Designing an antibody Fv against a cupin domain protein

The target was the (S)-ureidoglycine aminohydrolase cupin domain-containing protein from leotiomyceta.

Target sequence: MQLIRTQTTASPAHLTSGFYKIEAGPSKPASYDFEETKYVLSGQIDVLDEATGITHHLVAGDFAFFHVGSKVQFSTKSSGIAFYAVTRPVRVAHPNLRGREEKTSKL

Starting Fv, with VH and VL each numbered sequentially: VH: EVQLVESGGGLVQPGGSLRLSCAASGFTFDSYTIHWVRQAPGKGLEWVAYIIPLFGFSSYADSVKGRFTISADTSKNTAYLQMNSLRAEDTAVYYCARREPSVVLIGGRTTYRGIDYWGQGTLVTVSS VL: DIQMTQSPSSLSASVGDRVTITCRASQSIYDHLAWYQQKPGKAPKLLIYSGSTLASGVPSRFSGSRSGTDFTLTISSLQPEDFATYYCQQQYSSSYTFGQGTKVEIK

Modelled complex:
């Protein structure tokens, strides 16, 4: 069993979740001054960890966690959909989603 | 013990319908992706579909898209495969299997996983 | 759309022989390949996942390796119980394609 902890001490604390969509194309850089979880629902999402040079290849059912200080490149050879949760305020555009809108969760 | 038990196979005419069940026990059903894989007599394995039971997300092989529907009832730890408009080429043993998620902690430990347990299979015969 | 080509289709070998089965992906799947053993009338059994990781309870005579898009399953010293058909499966794309299988017969 793994324990994943937020590093934020902000007050008020924030948690924002939604669905992330990526299409094939140029890789998309992302830097984290917050934490994120991604759970892949369909397709594939490739995550280059810039610190190690390792690319992680996530498919449906896979989970990833991004700690504060993470720098990554997102890409896919086809498309990908993921559920995410981030330690950022609601209704503030996520700088790493670049036109991939936040959505309210469905029941 | 981890168990996956398929049921609902049988003989059906072309154009008919059949519903398969995959009853799971011995693990946390909601934490896994459930797959259906089939094997025509004397042939190799062919992936059919998956579902993520917690989210209801699913995907299908092109050969069955539009005819088959995968679903899950998390309260019963059971996945289903509804097969409509059946064809002779759908004749196969149908297996359900689970896939353990890979977990990637960026800058930390990474655990890669895959399909690790299969049921015994249930035979579907589509014949006039 | 990812095709998995296994070779050979079948082989015969003696107890104690080193047996090698190859699986080639039509495009990069990185390490997302599993190997299965299937005996007549039985469900497939996982041998190797992630290209080279031995599944729990699988004898150490089985090993997996990757060179680019070419994956190899090796049985270092064939045993009588290793008579079976072996399949590779890519787990990178949402199509989850299997190779056509390699039948191993004991002389």
């Amino acid at each position: 069993m793994q324990l994943i902890r937020t590093q934020t001490t902000a007050s008020p604390a924030h948690l924002t979740s939604g669905f992330y969509k990526i299409e094939a194309g140029p890789s998309k850089p992302a830097s984290y001054d917050f934490e994120e979880t991604k759970y892949v629902l369909s397709g594939q999402i490739d995550v280059l960890d810039e610190a190690t040079g390792i690319t992680h290849h996530l498919v449906a059912g896979d989970f990833a966690f991004f700690h504060v200080g993470s720098k990554v490149q997102f890409s896919t050879k086809s498309s990908g959909i993921a559920f995410y949760a981030v330690t950022r305020p609601v209704r503030v555009a996520h700088p790493n989603l670049r036109g991939r809108e936040e959505k309210t969760s469905k029941l | 013990e981890v168990q996956l038990v398929e049921s609902g196979g049988g003989l059906v005419q072309p154009g008919g319908s059949l519903r398969l069940s995959c009853a799971a026990s011995g693990f946390t059903f909601d934490s896994y992706t459930i797959h259906w894989v089939r094997q025509a007599p004397g042939k190799g394995l062919e992936w059919v579909a998956y579902i993520i039971p917690l989210f209801g997300f699913s995907s299908y092989a092109d050969s069955v898209k539009g005819r088959f529907t995968i679903s899950a009832d998390t309260s019963k730890n059971t996945a289903y495969l509804q097969m409509n408009s059946l064809r002779a080429e759908d004749t196969a043993v149908y297996y359900c299997a689970r896939r353990e998620p890979s977990v990637v902690l960026i800058g930390g430990r990474t655990t890669y996983r895959g399909i690790d347990y299969w049921g015994q299979g249930t035979l579907v015969t589509v014949s006039s | 759309d990812i095709q998995m080509t296994q070779s050979p289709s079948s082989l015969s070998a003696s107890v104690g022989d080193r047996v090698t089965i190859t699986c080639r992906a039509s495009q990069s799947i990185y390490d997302h390949l599993a190997w299965y053993q299937q005996k007549p009338g039985k469900a497939p059994k996982l041998l190797i996942y992630s290209g080279s990781t031995l599944a729990s309870g699988v004898p150490s005579r089985f090993s997996g390796s990757r060179s680019g898009t070419d994956f190899t399953l090796t049985i270092s010293s064939l045993q009588p119980e290793d008579f079976a058909t072996y399949y590779c499966q890519q787990q990178y794309s949402s199509s989850y394609t299997f190779g056509q299988g390699t039948k191993v017969e004991i002389k």

Nothing here was measured; every structure and every effect on binding is a computed prediction.

1. The first candidate carried VH T33I and VH V103I. Its predicted affinity was about the same as that of the starting design, which remained the incumbent. VH I33 packed against target G61, which threonine had only grazed, and VH I103 kept target F63 while reaching Q2. Around target H56, VH I106 and G107 gained contact as VH T110 and Y112 lost it, so gains and losses may have cancelled.

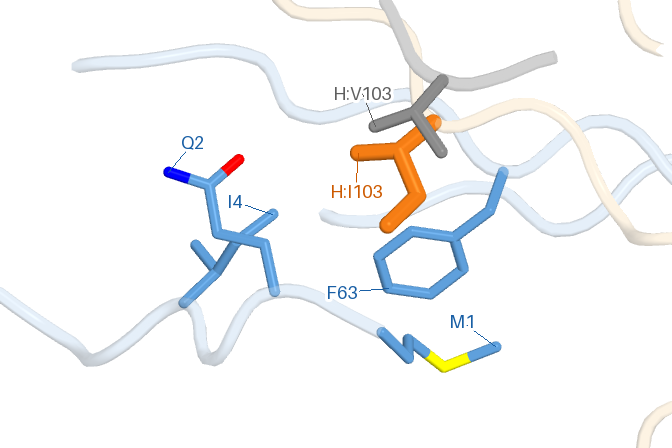
VH V103I is shown near target Q2, I4 and F63, with the old side chain gray, the new one orange and target residues blue. Dashes in these pictures mark polar contacts in a single prediction; the text follows the consensus of the predictions, so the two can differ.

2. With VH G108E and VL G51A in place, the binder was predicted to outbind the incumbent, and both substitutions were carried forward. VH E108 brushed target I54 and H56, where glycine had made no steady contact; VL position 51 stayed off the interface. VH I106 gained packing against target V47 and H56, and the VH G107 backbone bonded to H56, although VH T110 and Y112 released it. The benefit may have come indirectly, from how CDR-H3 settled.

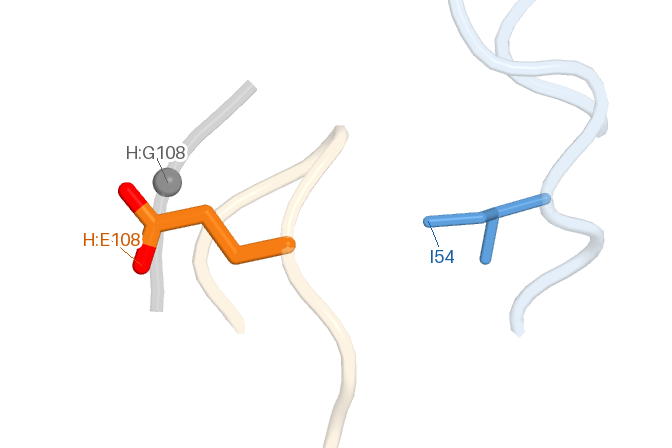
VH G108E is shown beside target I54.

3. VH L105D with VL Y30S seemed to hurt predicted binding severely. VH L105 had rested on target I4 and F65, and aspartate exchanged this for a hydrogen bond to target H67. VL Y30 had lain against target H57 and K77, bonding to the latter, whereas serine made no lasting contact. Stripping packing from both sites probably outweighed the new bond.

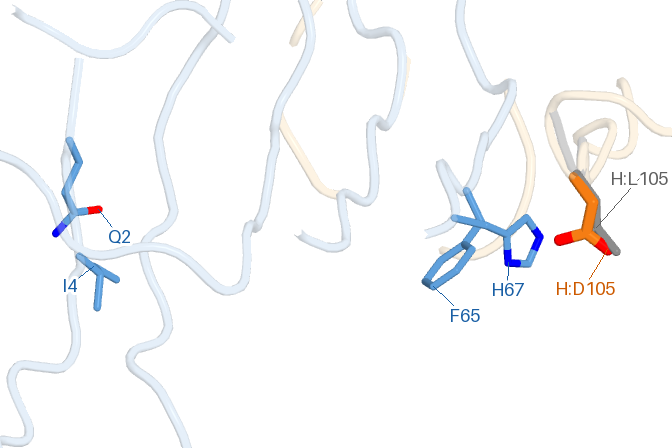
VH L105D is shown with target I4, F65 and H67.

4. The candidate with VH L105T and VL Y30L had lower computed affinity than the incumbent. Threonine only skimmed target H56 and F65, giving up leucine's hold on I4 and F65. VL L30 scarcely reached target H57 and lost K77, suggesting that hydrophobicity alone could not replace tyrosine's ring and hydroxyl.

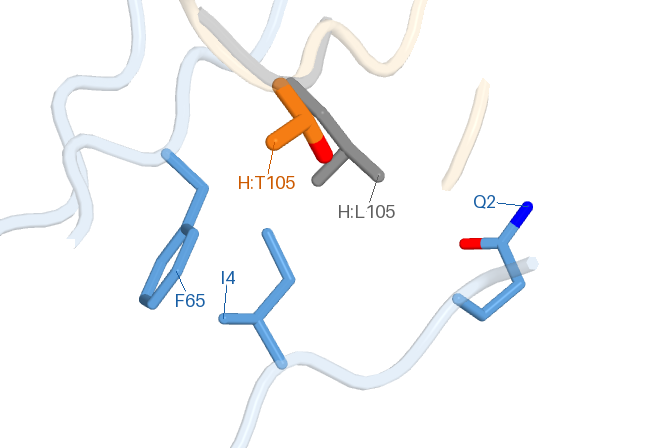
VH L105T is shown with target Q2, I4 and F65.

5. With VH V103I and VH G107D, the binder was predicted to fall far below the incumbent. VH I103 met target F63 as valine had. VH D107 lay against target H67 and lost glycine's backbone bond to H56; VH I106 took up such a bond but stopped packing against target H56 and F65. The loop may have needed glycine's flexibility, or tolerated an acid poorly near target D49.

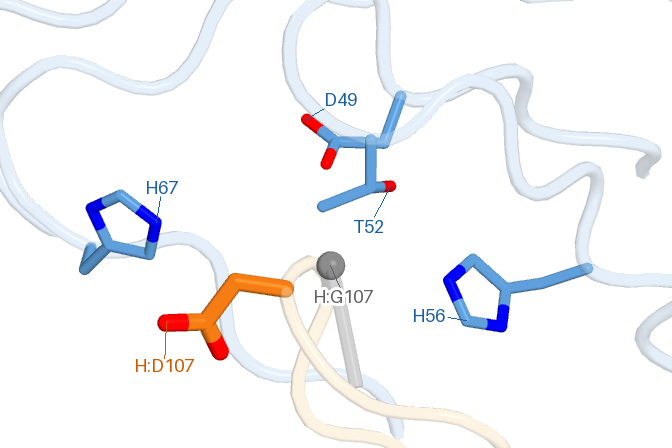
VH G107D is shown among target D49, H56 and H67.

6. VH P53I with VH E108V greatly weakened modelled binding. Neither residue at VH 53 made steady contact, and VH V108 grazed target H67 instead of I54 and H56. VH G107 lost its bond to target H56, and VH Y112 let go of target H57. Altered loop shape was a plausible cause, though either substitution could have been responsible.

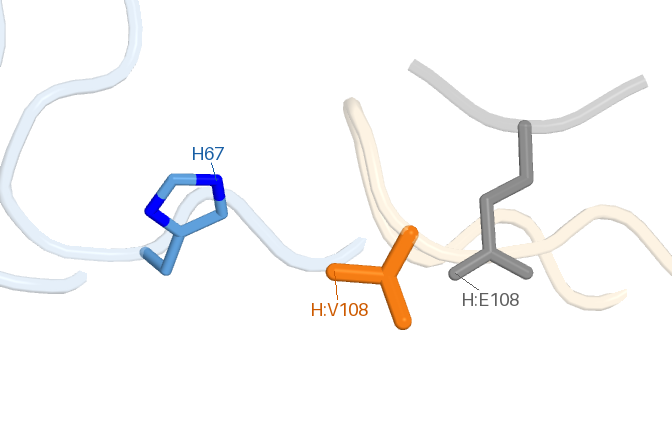
VH E108V is shown near target H67, with the old binder laid onto the new pose.

7. The candidate with VH R99L, VH L105I and VL Y96F had far lower predicted affinity than the incumbent. VH R99 had formed a salt bridge with target D62 and a hydrogen bond to the A60 backbone; leucine could supply neither. VH I105 kept target I4 but traded F65 for H67, and VL F96 packed against target V59 where tyrosine had grazed A60. Losing the charge pair was the likeliest cost.

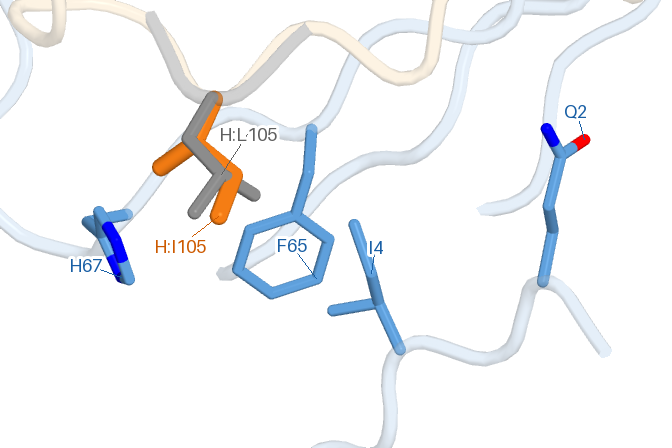
VH L105I is shown with target I4, F65 and H67.

8. With VH P101R, VH S102G and VL Y92W, the binder was computed to underperform the incumbent by a wide margin. Arginine reached target Y39 and F63, beyond proline's slight contacts. Glycine bonded to the backbone of target G61 and F63 but lost serine's bonds to D62. Tryptophan added packing against target H57 but lost tyrosine's bond to D46. Extra packing apparently could not repay the hydrogen bonds taken from these aspartates.

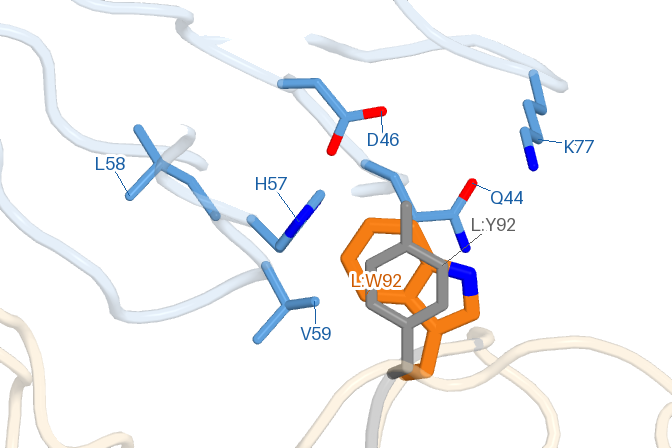
VL Y92W is shown with target Q44, D46, H57 and V59.

9. VH G56S, VH V103I and VL I29V together seemed to help predicted binding, and this candidate became the incumbent. VH 56 and VL 29 had no steady target contact before or after, and VH 103 still rested on target F63. VH T110 gained a hydrogen bond to target H56. The contacts at the substituted positions did not explain the improvement.

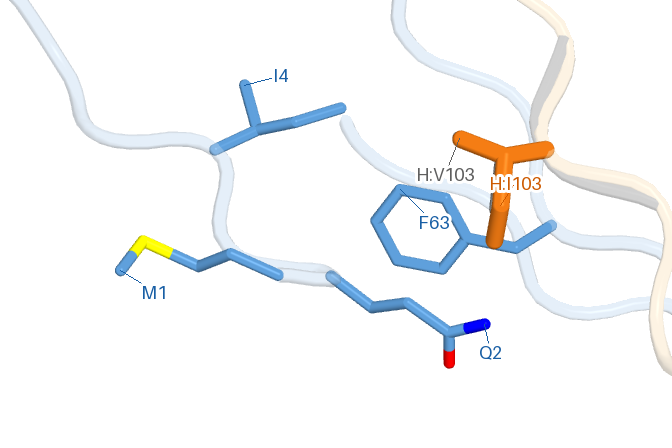
VH V103I is shown with target Q2, I4 and F63.

10. The candidate with VH P101R, VH V104Y and VL S93I had much lower modelled affinity than the new incumbent. Arginine again reached target Y39 and F63, tyrosine kept valine's contacts and added target D62, and VL 93 stayed peripheral. However, VH S102 lost its side-chain bond to target D62, and VH T110 its bond to target H56. The larger neighbours may have crowded the serine.

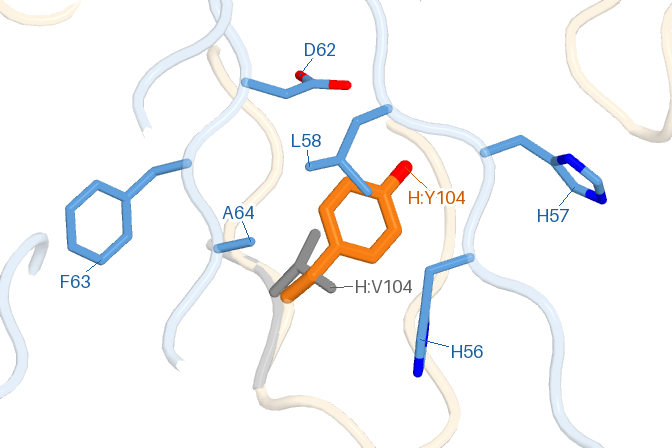
VH V104Y is shown with target H56, L58, D62 and A64.

11. With VH F55I, VH G107E and VH R109N, the binder was predicted to trail the incumbent badly. Previously VH F55 had covered target Y39, L41 and F83, VH G107 had bonded to target H56, and VH R109 had grazed target I54. The new complex could not be modelled reliably, so its contacts and the cause of the drop remained uncertain.

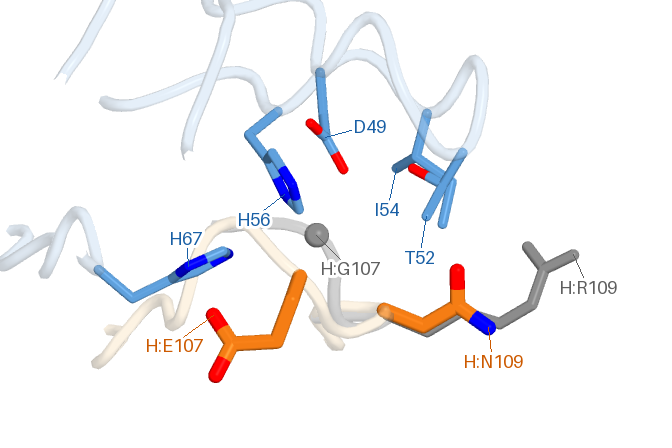
VH G107E and R109N are shown with target D49, I54, H56 and H67.

12. VH P101M, the reversion VH I103V and VL H32Y seemed to hurt computed binding. Methionine gained packing against target Y39 and F63, while VH 103 kept only a light touch on F63. VL Y32 preserved histidine's contacts with target H57 and V59 and added a bond to D62. The looser fit at VH 103, and loss of the VH T110 bond to target H56, may have outweighed these additions.

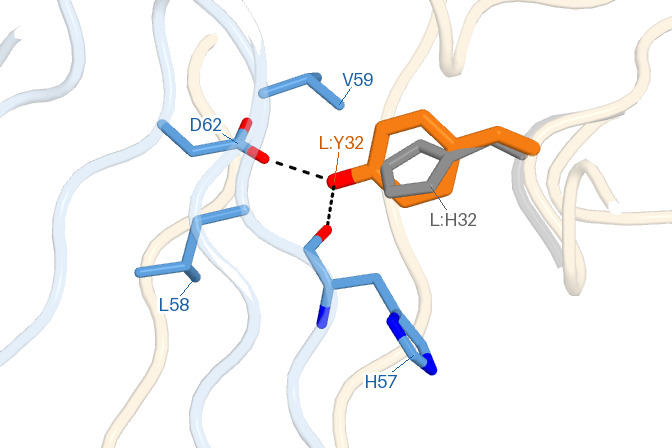
VL H32Y is shown with target H57, V59 and D62.

13. The candidate with VH F55I and VH F57H had far lower predicted affinity than the incumbent. Isoleucine kept target Y39 and L41 but lost F83; histidine kept target S42 but lost L41. VH Y50 also lost its bond to the target L41 backbone. This largely hydrophobic patch seemed to prefer broad, nonpolar rings.

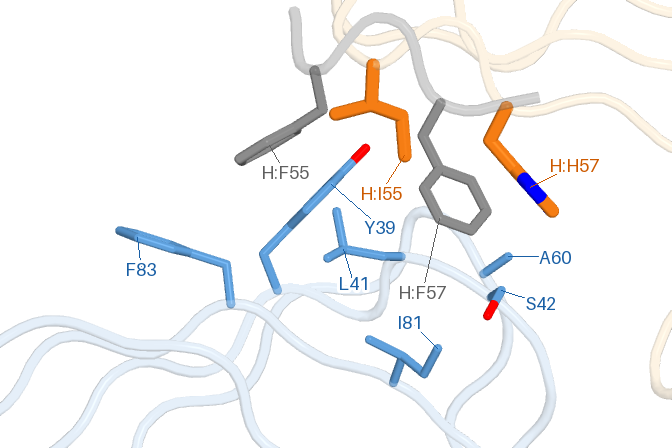
VH F55I and F57H are shown with target Y39, L41, S42 and F83.

14. With VH T33I and VL H32Y, the binder was predicted to underperform the incumbent. Isoleucine firmed up a marginal contact with target G61, and tyrosine added packing against target H57. Meanwhile VH Y112 stopped packing there, VH T110 lost its bond to target H56, and VL Y30 lost packing against target K77. The larger ring may have displaced its neighbours, although VL H32Y was never tested alone.

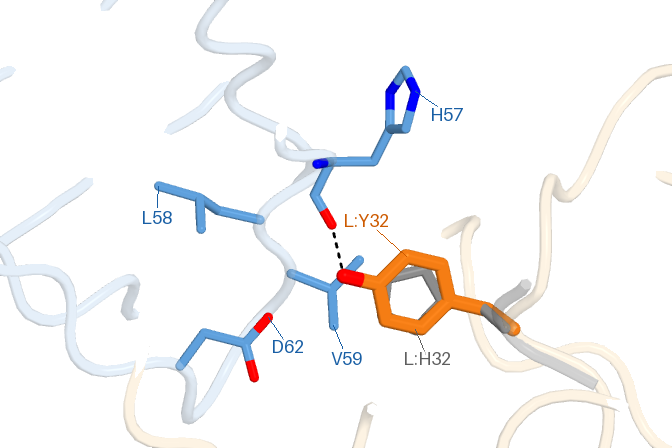
VL H32Y is shown beside target H57, L58 and V59.

15. VH L105V with VH R109Y weakened modelled binding. Valine added target I4 and H67 to leucine's F65 contact, while VH 109 grazed target I4 instead of I54. Despite new hydrogen bonds elsewhere, VH I106 came off target V47 and H56, and VH G107 lost its H56 bond. That shift of the loop tip may have been the cost.

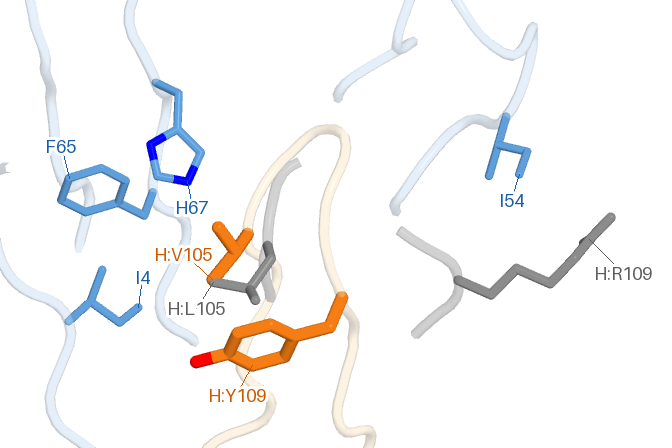
VH L105V and R109Y are shown with target I4, I54, F65 and H67.

16. The candidate with VH F57L, VH S102W and VH L105Q had far lower computed affinity than the incumbent. VH L57 kept target L41 but lost S42, and VH Y50 and I52 lost their hold on L41. Tryptophan lay against target D62 without serine's hydrogen bonds, and glutamine traded target F65 for I4 and H67. Disruption of both CDR-H2 and CDR-H3 probably contributed.

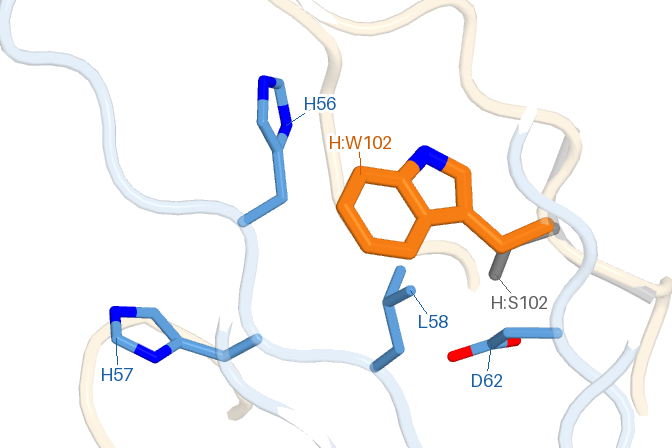
VH S102W is shown with target H56, L58 and D62.

The best design overall was candidate 9, carrying VH G56S, V103I and G108E with VL I29V and G51A. Its interface was modelled confidently, and its predicted binding was far better than that of the start.

Final sequence: VH: EVQLVESGGGLVQPGGSLRLSCAASGFTFDSYTIHWVRQAPGKGLEWVAYIIPLFSFSSYADSVKGRFTISADTSKNTAYLQMNSLRAEDTAVYYCARREPSIVLIGERTTYRGIDYWGQGTLVTVSS VL: DIQMTQSPSSLSASVGDRVTITCRASQSVYDHLAWYQQKPGKAPKLLIYSASTLASGVPSRFSGSRSGTDFTLTISSLQPEDFATYYCQQQYSSSYTFGQGTKVEIK

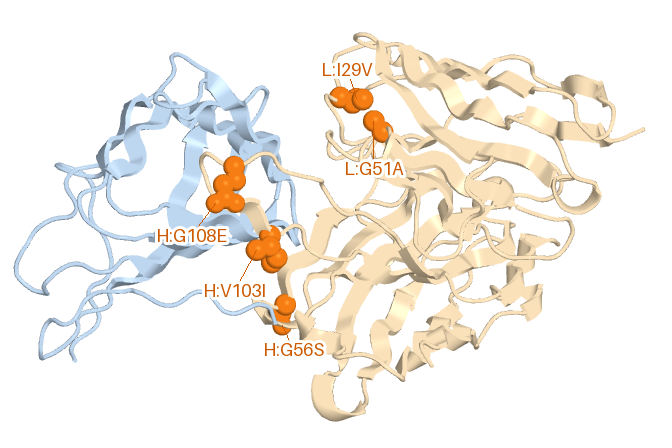
The whole final complex is shown with the target pale blue, the binder pale orange and side chains that differ from the start as orange spheres.

The predictions favor a CDR-H3 whose backbone at VH 102, 104 and 106 pairs with target F63 and F65. They favor aliphatic side chains at VH 103 to 106, including leucine at 105, followed by glycine at 107 and glutamate at 108, with VH T110 and Y112 bonding to target H56 and H57. The target's aspartates appear to want polar partners: VH R99 and S102 for D62, and VL Y92 for D46. Phenylalanines at VH 55 and 57, supported by VH Y50 and I52, suit the patch around target L41, while VL Y30 and H32 suit the surface around target H57.

The predictions disfavor acids at VH 107, added bulk at VH 101, 102 and 104 or VL 32, and shrinking the contacting aromatics. These preferences are inferences, because substitutions always came in groups. The improved candidates made modest changes, mostly at or beyond the edge of the interface, whereas new contacts often came at the expense of established ones.